# Designing a minibinder for VreA

A tyrosine sits on a β-strand at the heart of this binding site, between a leucine and an aspartate. It belongs to VreA, an outer membrane TonB-dependent transducer of trans-envelope signaling from Orrella dioscoreae.

Target sequence, possibly a single domain: MPPGMHRYVLPRLRLHDALQQYSQITGRSVLYDARQVAGLYSAPVHGVLDPDEALRKLISLSGLSPHFSGADAFMLKARPQGSGELSPLVAQAFHAQVQSRVTQALCDEPALQDRTYHLTLLFTVGPDRRIEGLRVHAQGRPALEAPVHARLDGLPIGMTAPTDLPQPLTLQLSGRDARVRQECAP

Starting binder, 88 residues: SKKDIVQDVLFFINKKGEYLFVYFANIPKSKLKEVEKLIEKIKKEKDPKKKEKYYKKLFKILGGSGINLKDYDLNDIEIKSLDEILKN

Predicted starting complex, target first:
């Protein structure tokens, strides 16, 4: 087992039970607001994952995000509410980041190597900075939808969605786009 | 050599019996002693400003530095371990 990795076999649980098991598995301390966690359920977590990836999956349906106070402790907090107008420059930077991460994730997908696809993606970027609620439409090639979904479901975007950004997002991607050629070049 | 890590659970409960915070601890024994001393000070302290100071120290250890303690009536909070909850 790689260092820092753990094997998870966690079913859907009440979130407070899932957090207790996560804490026991990883050795991380967890602080949470009991009212925000009440009535929520974890997403199932299976496989060999690092602790951050496992936490992201565990809380993916909760609307909560982790705020770390050092490497071994975190608090779960509700997603911050927007307090101002959405900056056009911030929105543009976020959209560019999403497009880049999605394009890069699809570069190595075997089903897409002929570069003839046209995809429409509908999704939300959650508080954990990952794609959630993903729906995939592949124009004229429905067989591509499952492998694309598998590649993009839960994909880390690496940037927090602006609080006031309307979601879900729609992204259209063509295999003949210049971005695909440049980012997927050998 | 190896760290002595203590696993424990702390519950922060208002006087209505509602849970406010839950903390699943994985901390060194030396930090646990500091936490226990802070909890004892919090239980004895009646001055809201001094109690808030002790709570800030406690939550810094627990990873909750982002909590705005002014949102809470700190004299309305009881801190209990799992054993204390189960024994009532």
């Amino acid at each position: 087992m790689p260092p820092g990795m753990h094997r998870y076999v966690l079913p859907r649980l009440r979130l407070h039970d899932a957090l207790q098991q996560y804490s026991q598995i990883t050795g991380r301390s967890v602080l949470y607001d009991a009212r925000q966690v009440a009535g929520l359920y974890s997403a199932p977590v299976h496989g060999v994952l690092d602790p951050d990836e496992a936490l992201r999956k565990l809380i993916s349906l909760s609307g909560l995000s982790p705020h770390f106070s050092g490497a071994d402790a975190f608090m779960l907090k509700a997603r911050p509410q927007g307090s101002g107008e959405l900056s056009p420059l911030v929105a543009q930077a976020f959209h560019a980041q999403v497009q880049s991460r999605v394009t890069q994730a699809l570069c190595d997908e075997p089903a897409l190597q002929d570069r003839t696809y046209h995809l429409t993606l509908l999704f939300t970027v959650g508080p954990d900075r990952r794609i959630e609620g993903l729906r995939v439409h592949a124009q004229g090639r429905p067989a591509l939808e499952a492998p694309v979904h598998a590649r993009l479901d839960g994909l880390p975007i690496g940037m927090t969605a602006p609080t006031d950004l309307p979601q879900p997002l729609t992204l259209q991607l063509s295999g003949r786009d210049a971005r695909v050629r440049q980012e997927c070049a050998p | 050599s190896k760290k002595d890590i203590v696993q424990d659970v702390l519950f922060f409960i208002n006087k209505k019996g509602e849970y406010l915070f839950v903390y699943f601890a994985n901390i060194p024994k030396s930090k646990l002693k500091e936490v226990e001393k802070l909890i004892e000070k919090i239980k004895k302290e009646k001055d809201p400003k001094k109690k808030e100071k002790y709570y800030k120290k406690l939550f810094k250890i627990l990873g909750g530095s982002g909590i705005n303690l002014k949102d809470y009536d700190l004299n309305d909070i009881e801190i209990k371990s799992l054993d204390e909850i189960l024994k009532n």

Every structure and binding outcome described here is computed rather than measured.

Initially, the binder's second strand pairs with the target's strand: binder Leu20, Val22 and Phe24 form backbone hydrogen bonds with target Ala34, Tyr32 and Val30, respectively. Each design mutates the best binder so far, called the reference, and is compared with it.

## 1. Binder position 23

What does histidine in place of Tyr23 do?

Prediction: The design is a poorer predicted binder. On the pairing strand, tyrosine hydrogen-bonds to target Ser29 and rests against it and Leu31. Histidine keeps Leu31 but trades Ser29 for contact with target Val30 and a bond to its backbone, apparently an inadequate exchange.

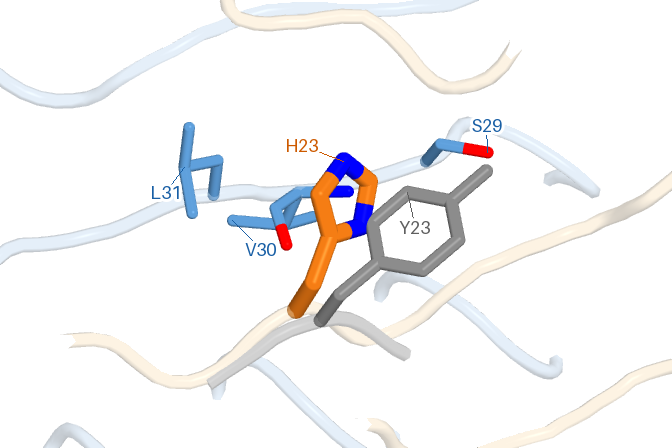
Histidine (orange) in place of Tyr23 (gray), with target Ser29, Val30 and Leu31 (blue). Only one of the repeated predictions is pictured each time, with dashes for its possible hydrogen bonds; only those that persist from model to model count as bonds in the text.

## 2. Binder position 65

How does valine in place of Ser65 fare?

Prediction: It is predicted to be deleterious. This loop serine only grazes target Ser69, whereas valine bonds to it through the backbone and meets target Leu31, Ala73 and Phe74. Losses elsewhere may outweigh this: binder Glu18 loses its salt bridge to target Arg35, binder Tyr23 its bond to target Ser29, and binder Phe59 its contact with target Leu31.

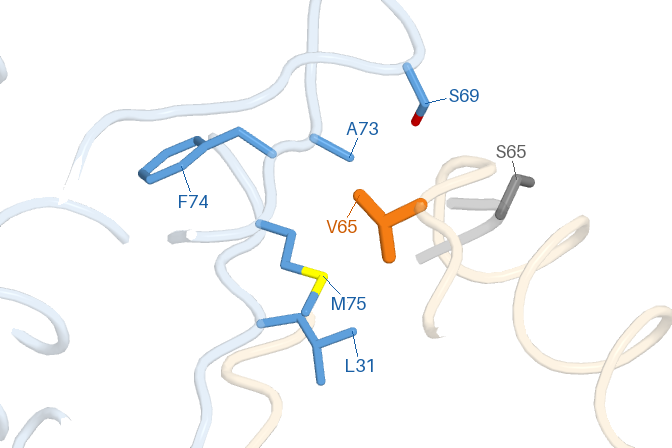
Valine in place of Ser65, with target Leu31, Ser69, Ala73 and Phe74.

## 3. Binder positions 24 and 66

What follows from tyrosine in place of Phe24 and aspartate in place of Gly66?

Prediction: The pair is predicted to be beneficial, and this design becomes the reference. Tyr24 keeps the ring's contacts with target Leu19, Gln20, Val30 and Tyr32, while its hydroxyl bonds to target Tyr32 and the His16 backbone. In the loop, Asp66 forms a salt bridge with target Lys77, which glycine hardly reached, although binder Glu18 loses its bridge to target Arg35. Both mutations find complementary partners, so neither can be credited alone.

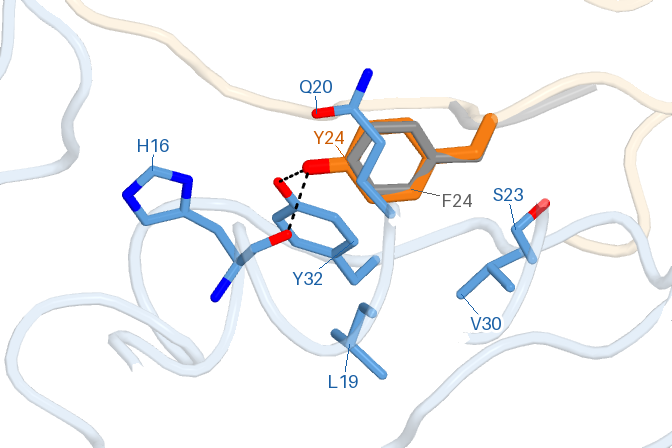
Tyrosine in place of Phe24, with target His16, Leu19, Gln20, Val30 and Tyr32.

## 4. Binder position 23

With Tyr24 and Asp66 carried forward, what does histidine in place of Tyr23 do?

Prediction: It is predicted to destabilize the complex greatly. Tyrosine lies against target Ser29 and Leu31, but the smaller ring reaches only Leu31. The disturbance seems to spread along the strand: binder Phe21 moves from target Asp33 to Leu31, and binder Asn26 loses its packing against target Arg28 and its bond to the Ser23 backbone.

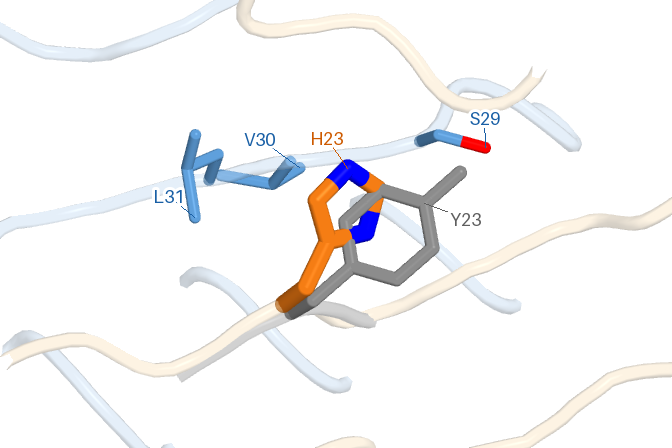
Histidine in place of Tyr23, with target Ser29, Val30 and Leu31.

## 5. Binder positions 23 and 87

What about phenylalanine in place of Tyr23, with methionine in place of Lys87?

Prediction: The design is much less likely to bind, by the model. Phe23 retains target Ser29 and Leu31 and adds Val30, while Met87, in the third helix, reaches target His137 where lysine had no steady partner. Binder Phe21 and Asn26 lose the same contacts as in design 4. The missing hydroxyl may matter, but its effect cannot be separated from the methionine's.

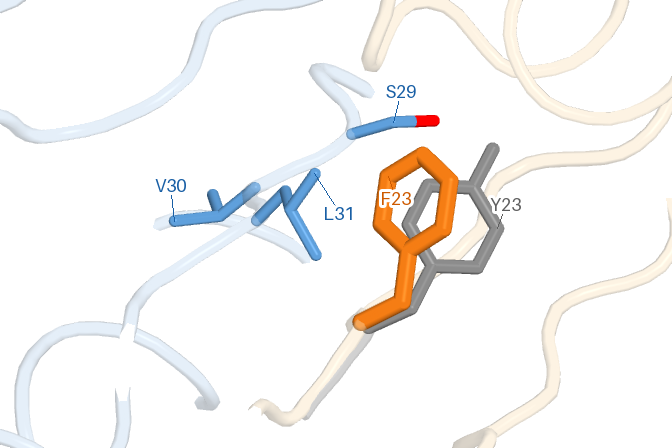
Phenylalanine in place of Tyr23, with target Ser29, Val30 and Leu31.

## 6. Binder position 27

How does tyrosine in place of Ile27 fare?

Prediction: It is predicted to be highly damaging. Isoleucine, on the pairing strand, brushes target Ser29; tyrosine finds no lasting partner. Binder Phe21 and Asn26 again lose those contacts, suggesting that the bulky ring unsettles the strand despite gains elsewhere.

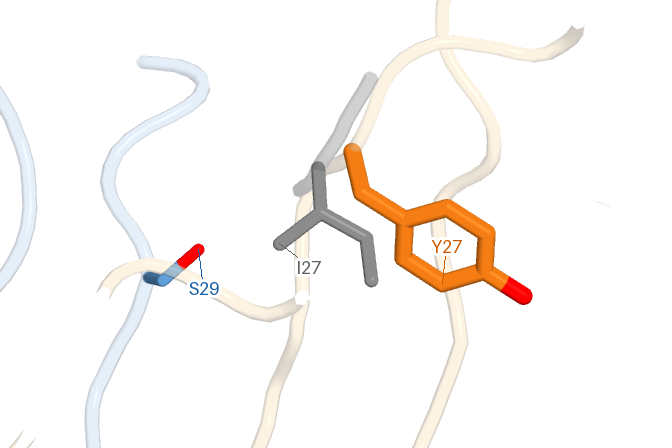
Tyrosine in place of Ile27, with target Ser29.

## 7. Binder positions 63 and 82

What comes of phenylalanine in place of Gly63 and glutamate in place of Leu82?

Prediction: Together they are predicted to be neutral, and neither is kept. Where the loop glycine made only glancing contact, Phe63 lies against target Ser69, Ala73, Phe74 and Met75. Glu82 gives a previously unengaged helix position a salt bridge to target Arg135. Contacts lost by binder Asn26 and Phe59 may offset these gains.

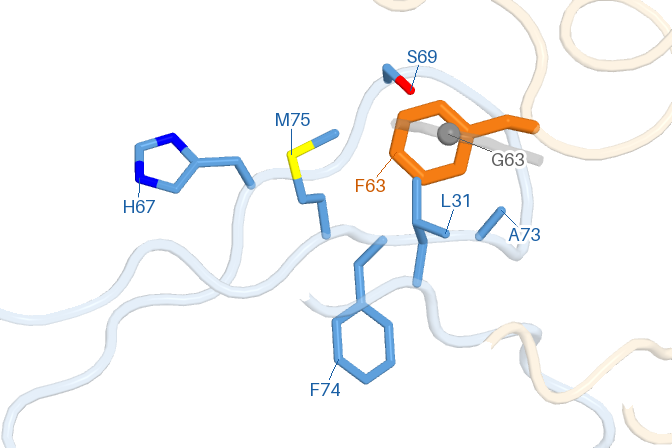
Phenylalanine in place of Gly63, with target Ser69, Ala73, Phe74 and Met75.

## 8. Binder positions 20 and 67

What happens with phenylalanine in place of Leu20 and threonine in place of Ile67?

Prediction: This is a far poorer predicted binder. Position 20 keeps its backbone bond to target Ala34, but the smaller, more polar threonine scarcely reaches target Met75, against which the loop isoleucine nestled. The binder also shifts on the target, and either mutation could be responsible.

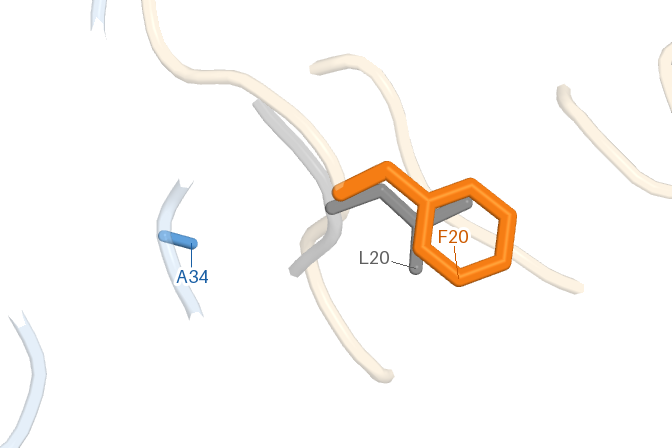
Phenylalanine in place of Leu20, with target Ala34.

## 9. Binder position 55

What does phenylalanine in place of Tyr55 do?

Prediction: The design is a far better predicted binder and becomes the reference. Neither residue, in the second helix, makes steady contact with the target, so the interface does not explain the result. Removing the hydroxyl might suit the binder's own packing.

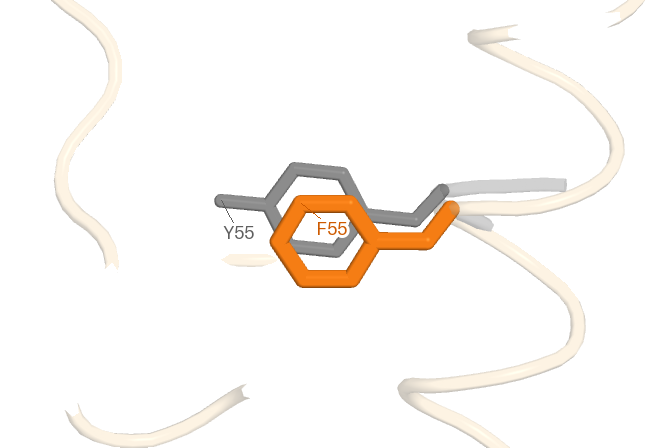
Phenylalanine in place of Tyr55, with no target residue close enough to draw.

## 10. Binder position 19

With Phe55 carried forward, how does isoleucine in place of Tyr19 fare?

Prediction: Binding is less likely, by the model. The loop tyrosine skims target Ala34 and Arg35, whereas isoleucine touches target Pro168, outside the main site. These contacts offer no clear reason for the decline.

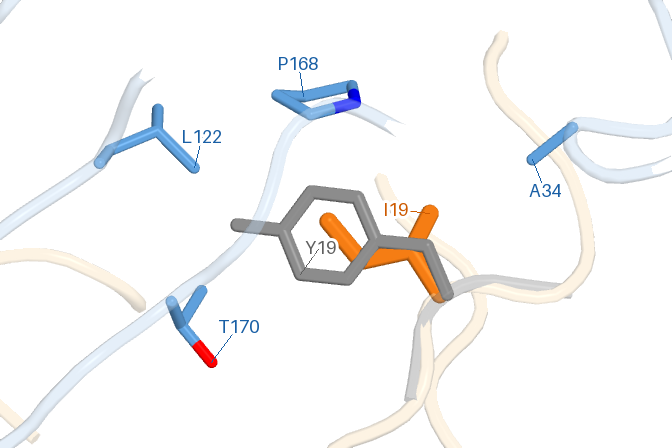
Isoleucine in place of Tyr19, with target Ala34, Leu122, Pro168 and Thr170.

## 11. Binder position 23

What does histidine in place of Tyr23 do in this reference?

Prediction: It is predicted to be strongly deleterious. Tyrosine now spans target Ser29, Val30 and Leu31, while histidine holds only Leu31. Among other losses, the salt bridge from binder Asp66 to target Lys77 disappears. The smaller, more polar ring seems a poor match for this stretch of strand.

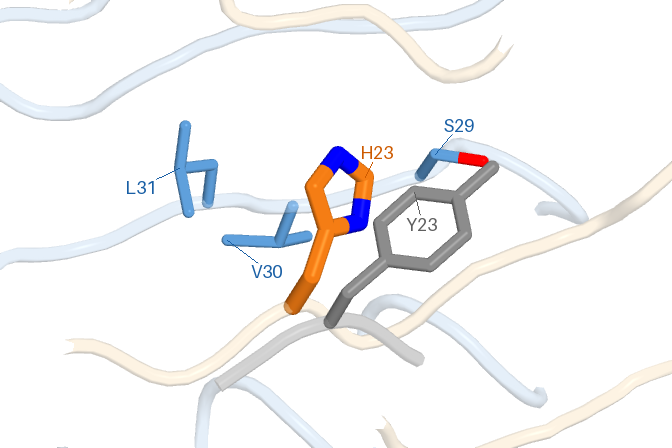
Histidine in place of Tyr23, with target Ser29, Val30 and Leu31.

## 12. Binder position 7

What is the effect of arginine in place of Gln7?

Prediction: The mutation is predicted to destabilize the complex severely. Glutamine, on the first strand, hardly meets target Gln24; arginine leans against it and hydrogen-bonds to its backbone. The added contacts leave the outcome unexplained.

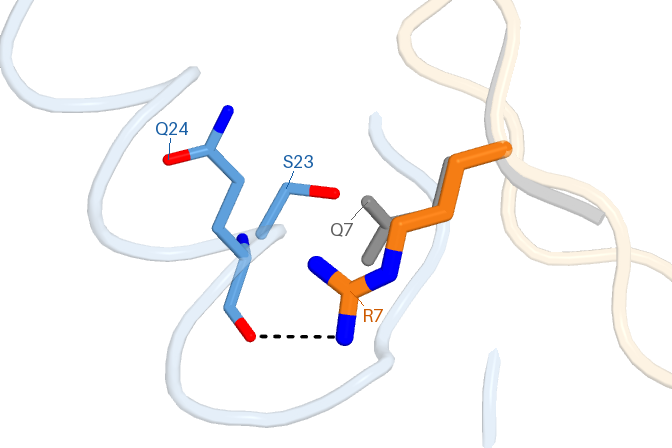
Arginine in place of Gln7, with target Ser23 and Gln24.

## 13. Binder position 21

What about leucine in place of Phe21?

Prediction: It is predicted to be damaging. Both side chains contact target Asp33 from the pairing strand, but binder Asn26 loses its packing against target Arg28, and binder Asp66 its bridge to target Lys77. The phenyl ring may help seat the wider interface.

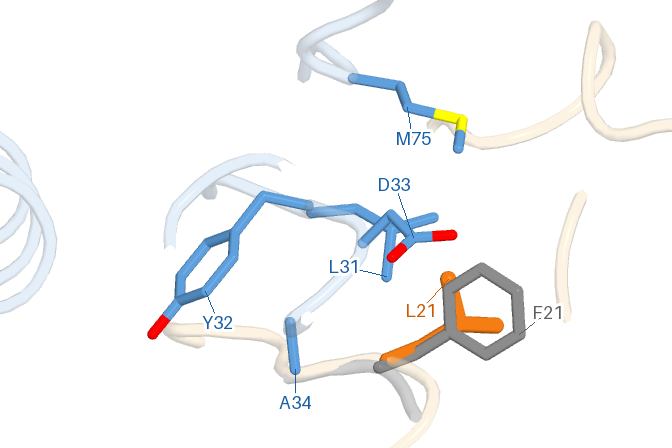
Leucine in place of Phe21, with target Leu31, Tyr32, Asp33 and Met75.

## 14. Binder position 65

How does valine in place of Ser65 fare in this reference?

Prediction: The result is a much poorer predicted binder. Serine has no steady partner, while valine again meets target Leu31, Ala73 and Phe74 and bonds through its backbone to target Ser69. No lost contact explains the decline this time; perhaps a β-branched side chain strains the loop.

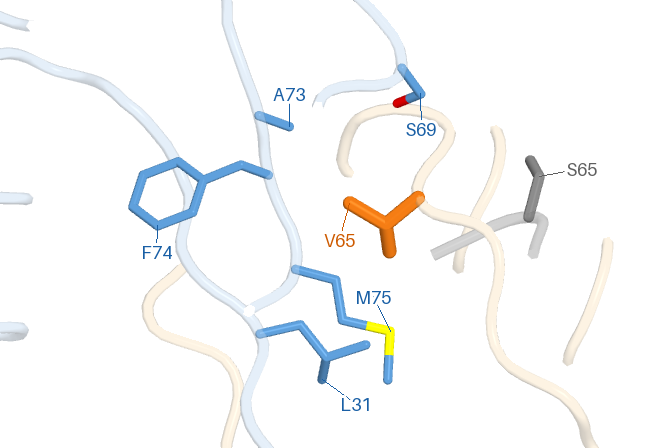
Valine in place of Ser65, with target Leu31, Ser69, Ala73 and Phe74.

## 15. Binder positions 21 and 25

What follows from tyrosine in place of Phe21 and lysine in place of Ala25?

Prediction: By the model, this design is far less likely to bind. In the reference, these strand residues respectively contact target Asp33 and graze target Ser29. The mutant cannot be placed reliably on the target, so its contacts are unknown and neither mutation can be singled out.

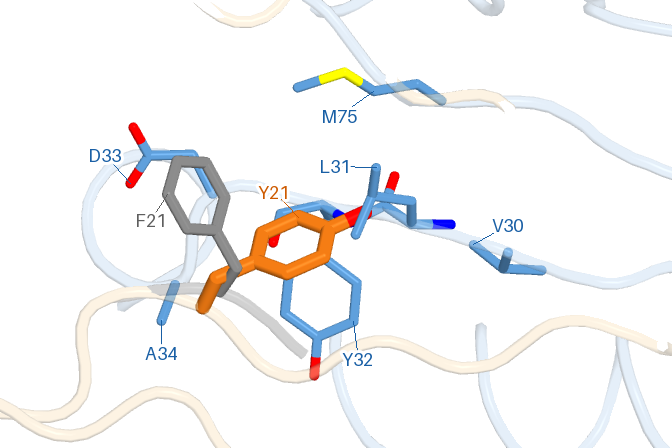
Tyrosine in place of Phe21, overlaid on the reference pose, with target Leu31, Tyr32, Asp33 and Met75.

## 16. Binder position 73

What does asparagine in place of Asp73 do?

Prediction: It is predicted to be tolerated, without clear gain, and the reference stays. Neither loop residue steadily touches the target, which may be why removing the charge matters little. Elsewhere, binder Tyr19 gains contact with target Gln167.

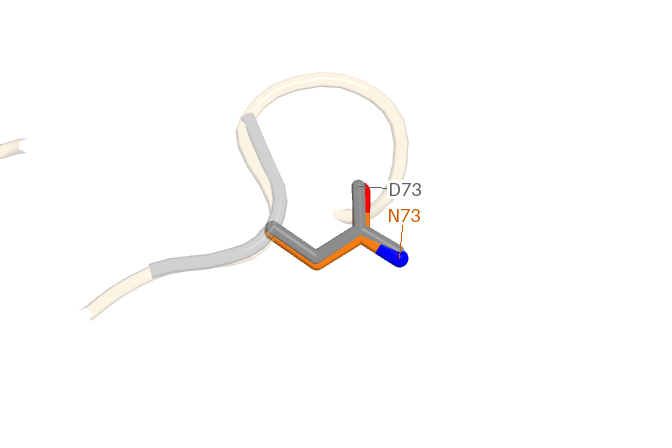
Asparagine in place of Asp73, with no target residue close enough to draw.

## 17. Binder positions 19 and 65

What happens when isoleucine in place of Tyr19 joins valine in place of Ser65?

Prediction: The combination is predicted to be highly deleterious. Ile19 again reaches target Pro168, and Val65 meets target Leu31, Ala73 and Phe74, where the original residues made little contact. Binder Asn26, Phe59 and Asp66 lose interactions with target Arg28, Leu31 and Lys77, respectively. Each mutation is unfavorable alone, and neither rescues the other.

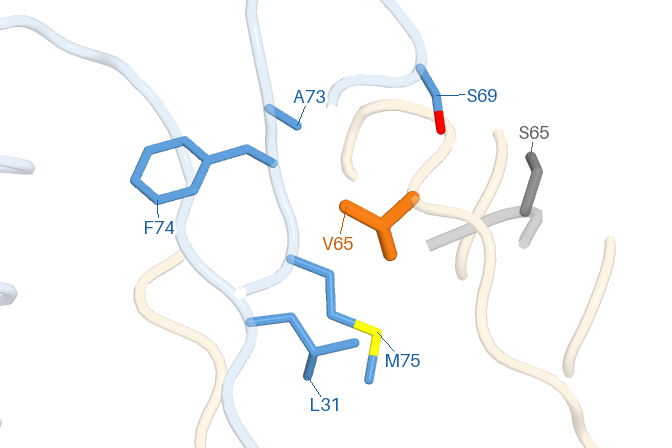
Valine in place of Ser65, with target Leu31, Ser69, Ala73 and Phe74.

## What the predictions favor

The best overall is design 9, a far better predicted binder than the start. It carries tyrosine in place of Phe24, phenylalanine in place of Tyr55 and aspartate in place of Gly66, and its interface is modelled with confidence.

Final sequence: SKKDIVQDVLFFINKKGEYLFVYYANIPKSKLKEVEKLIEKIKKEKDPKKKEKYFKKLFKILGGSDINLKDYDLNDIEIKSLDEILKN

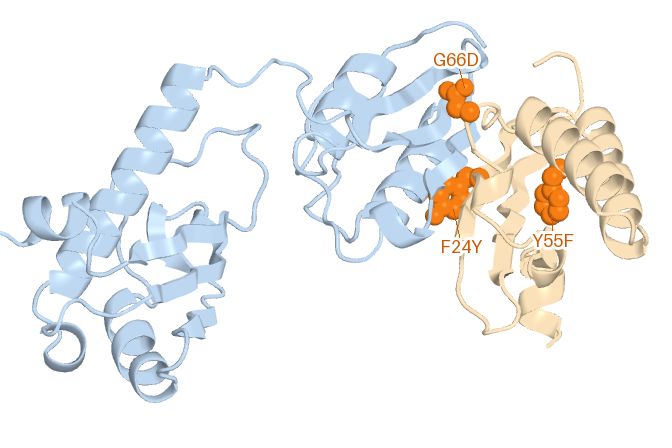
The final complex, with the target pale blue, the binder pale orange and the mutated side chains as orange spheres.

The predictions favor a binder strand whose positions 20, 22 and 24 pair with the backbone of target Ala34, Tyr32 and Val30. Along it, they favor phenylalanine at 21 against target Asp33 and tyrosine at 23 across target Ser29 to Leu31, with polar Asn26 bonding to target Ser23, Arg28 and Ser29. A hydroxyl-bearing ring at 24 beside target Tyr32 and an acidic side chain at 66 facing target Lys77 are supported as a pair.

Around the strand, the binder's hydrophobic Phe59 and Ile67 cover target Leu31 and Met75, and its Tyr72 hydrogen-bonds to target Arg35. Phenylalanine is strongly preferred to tyrosine at binder position 55, despite making no steady target contact.

In the binder, the predictions argue against histidine at 23, leucine at 21, tyrosine at 27, valine at 65, isoleucine at 19 and arginine at 7. Several of these add contacts, so touching more of this target does not by itself make a better predicted binder.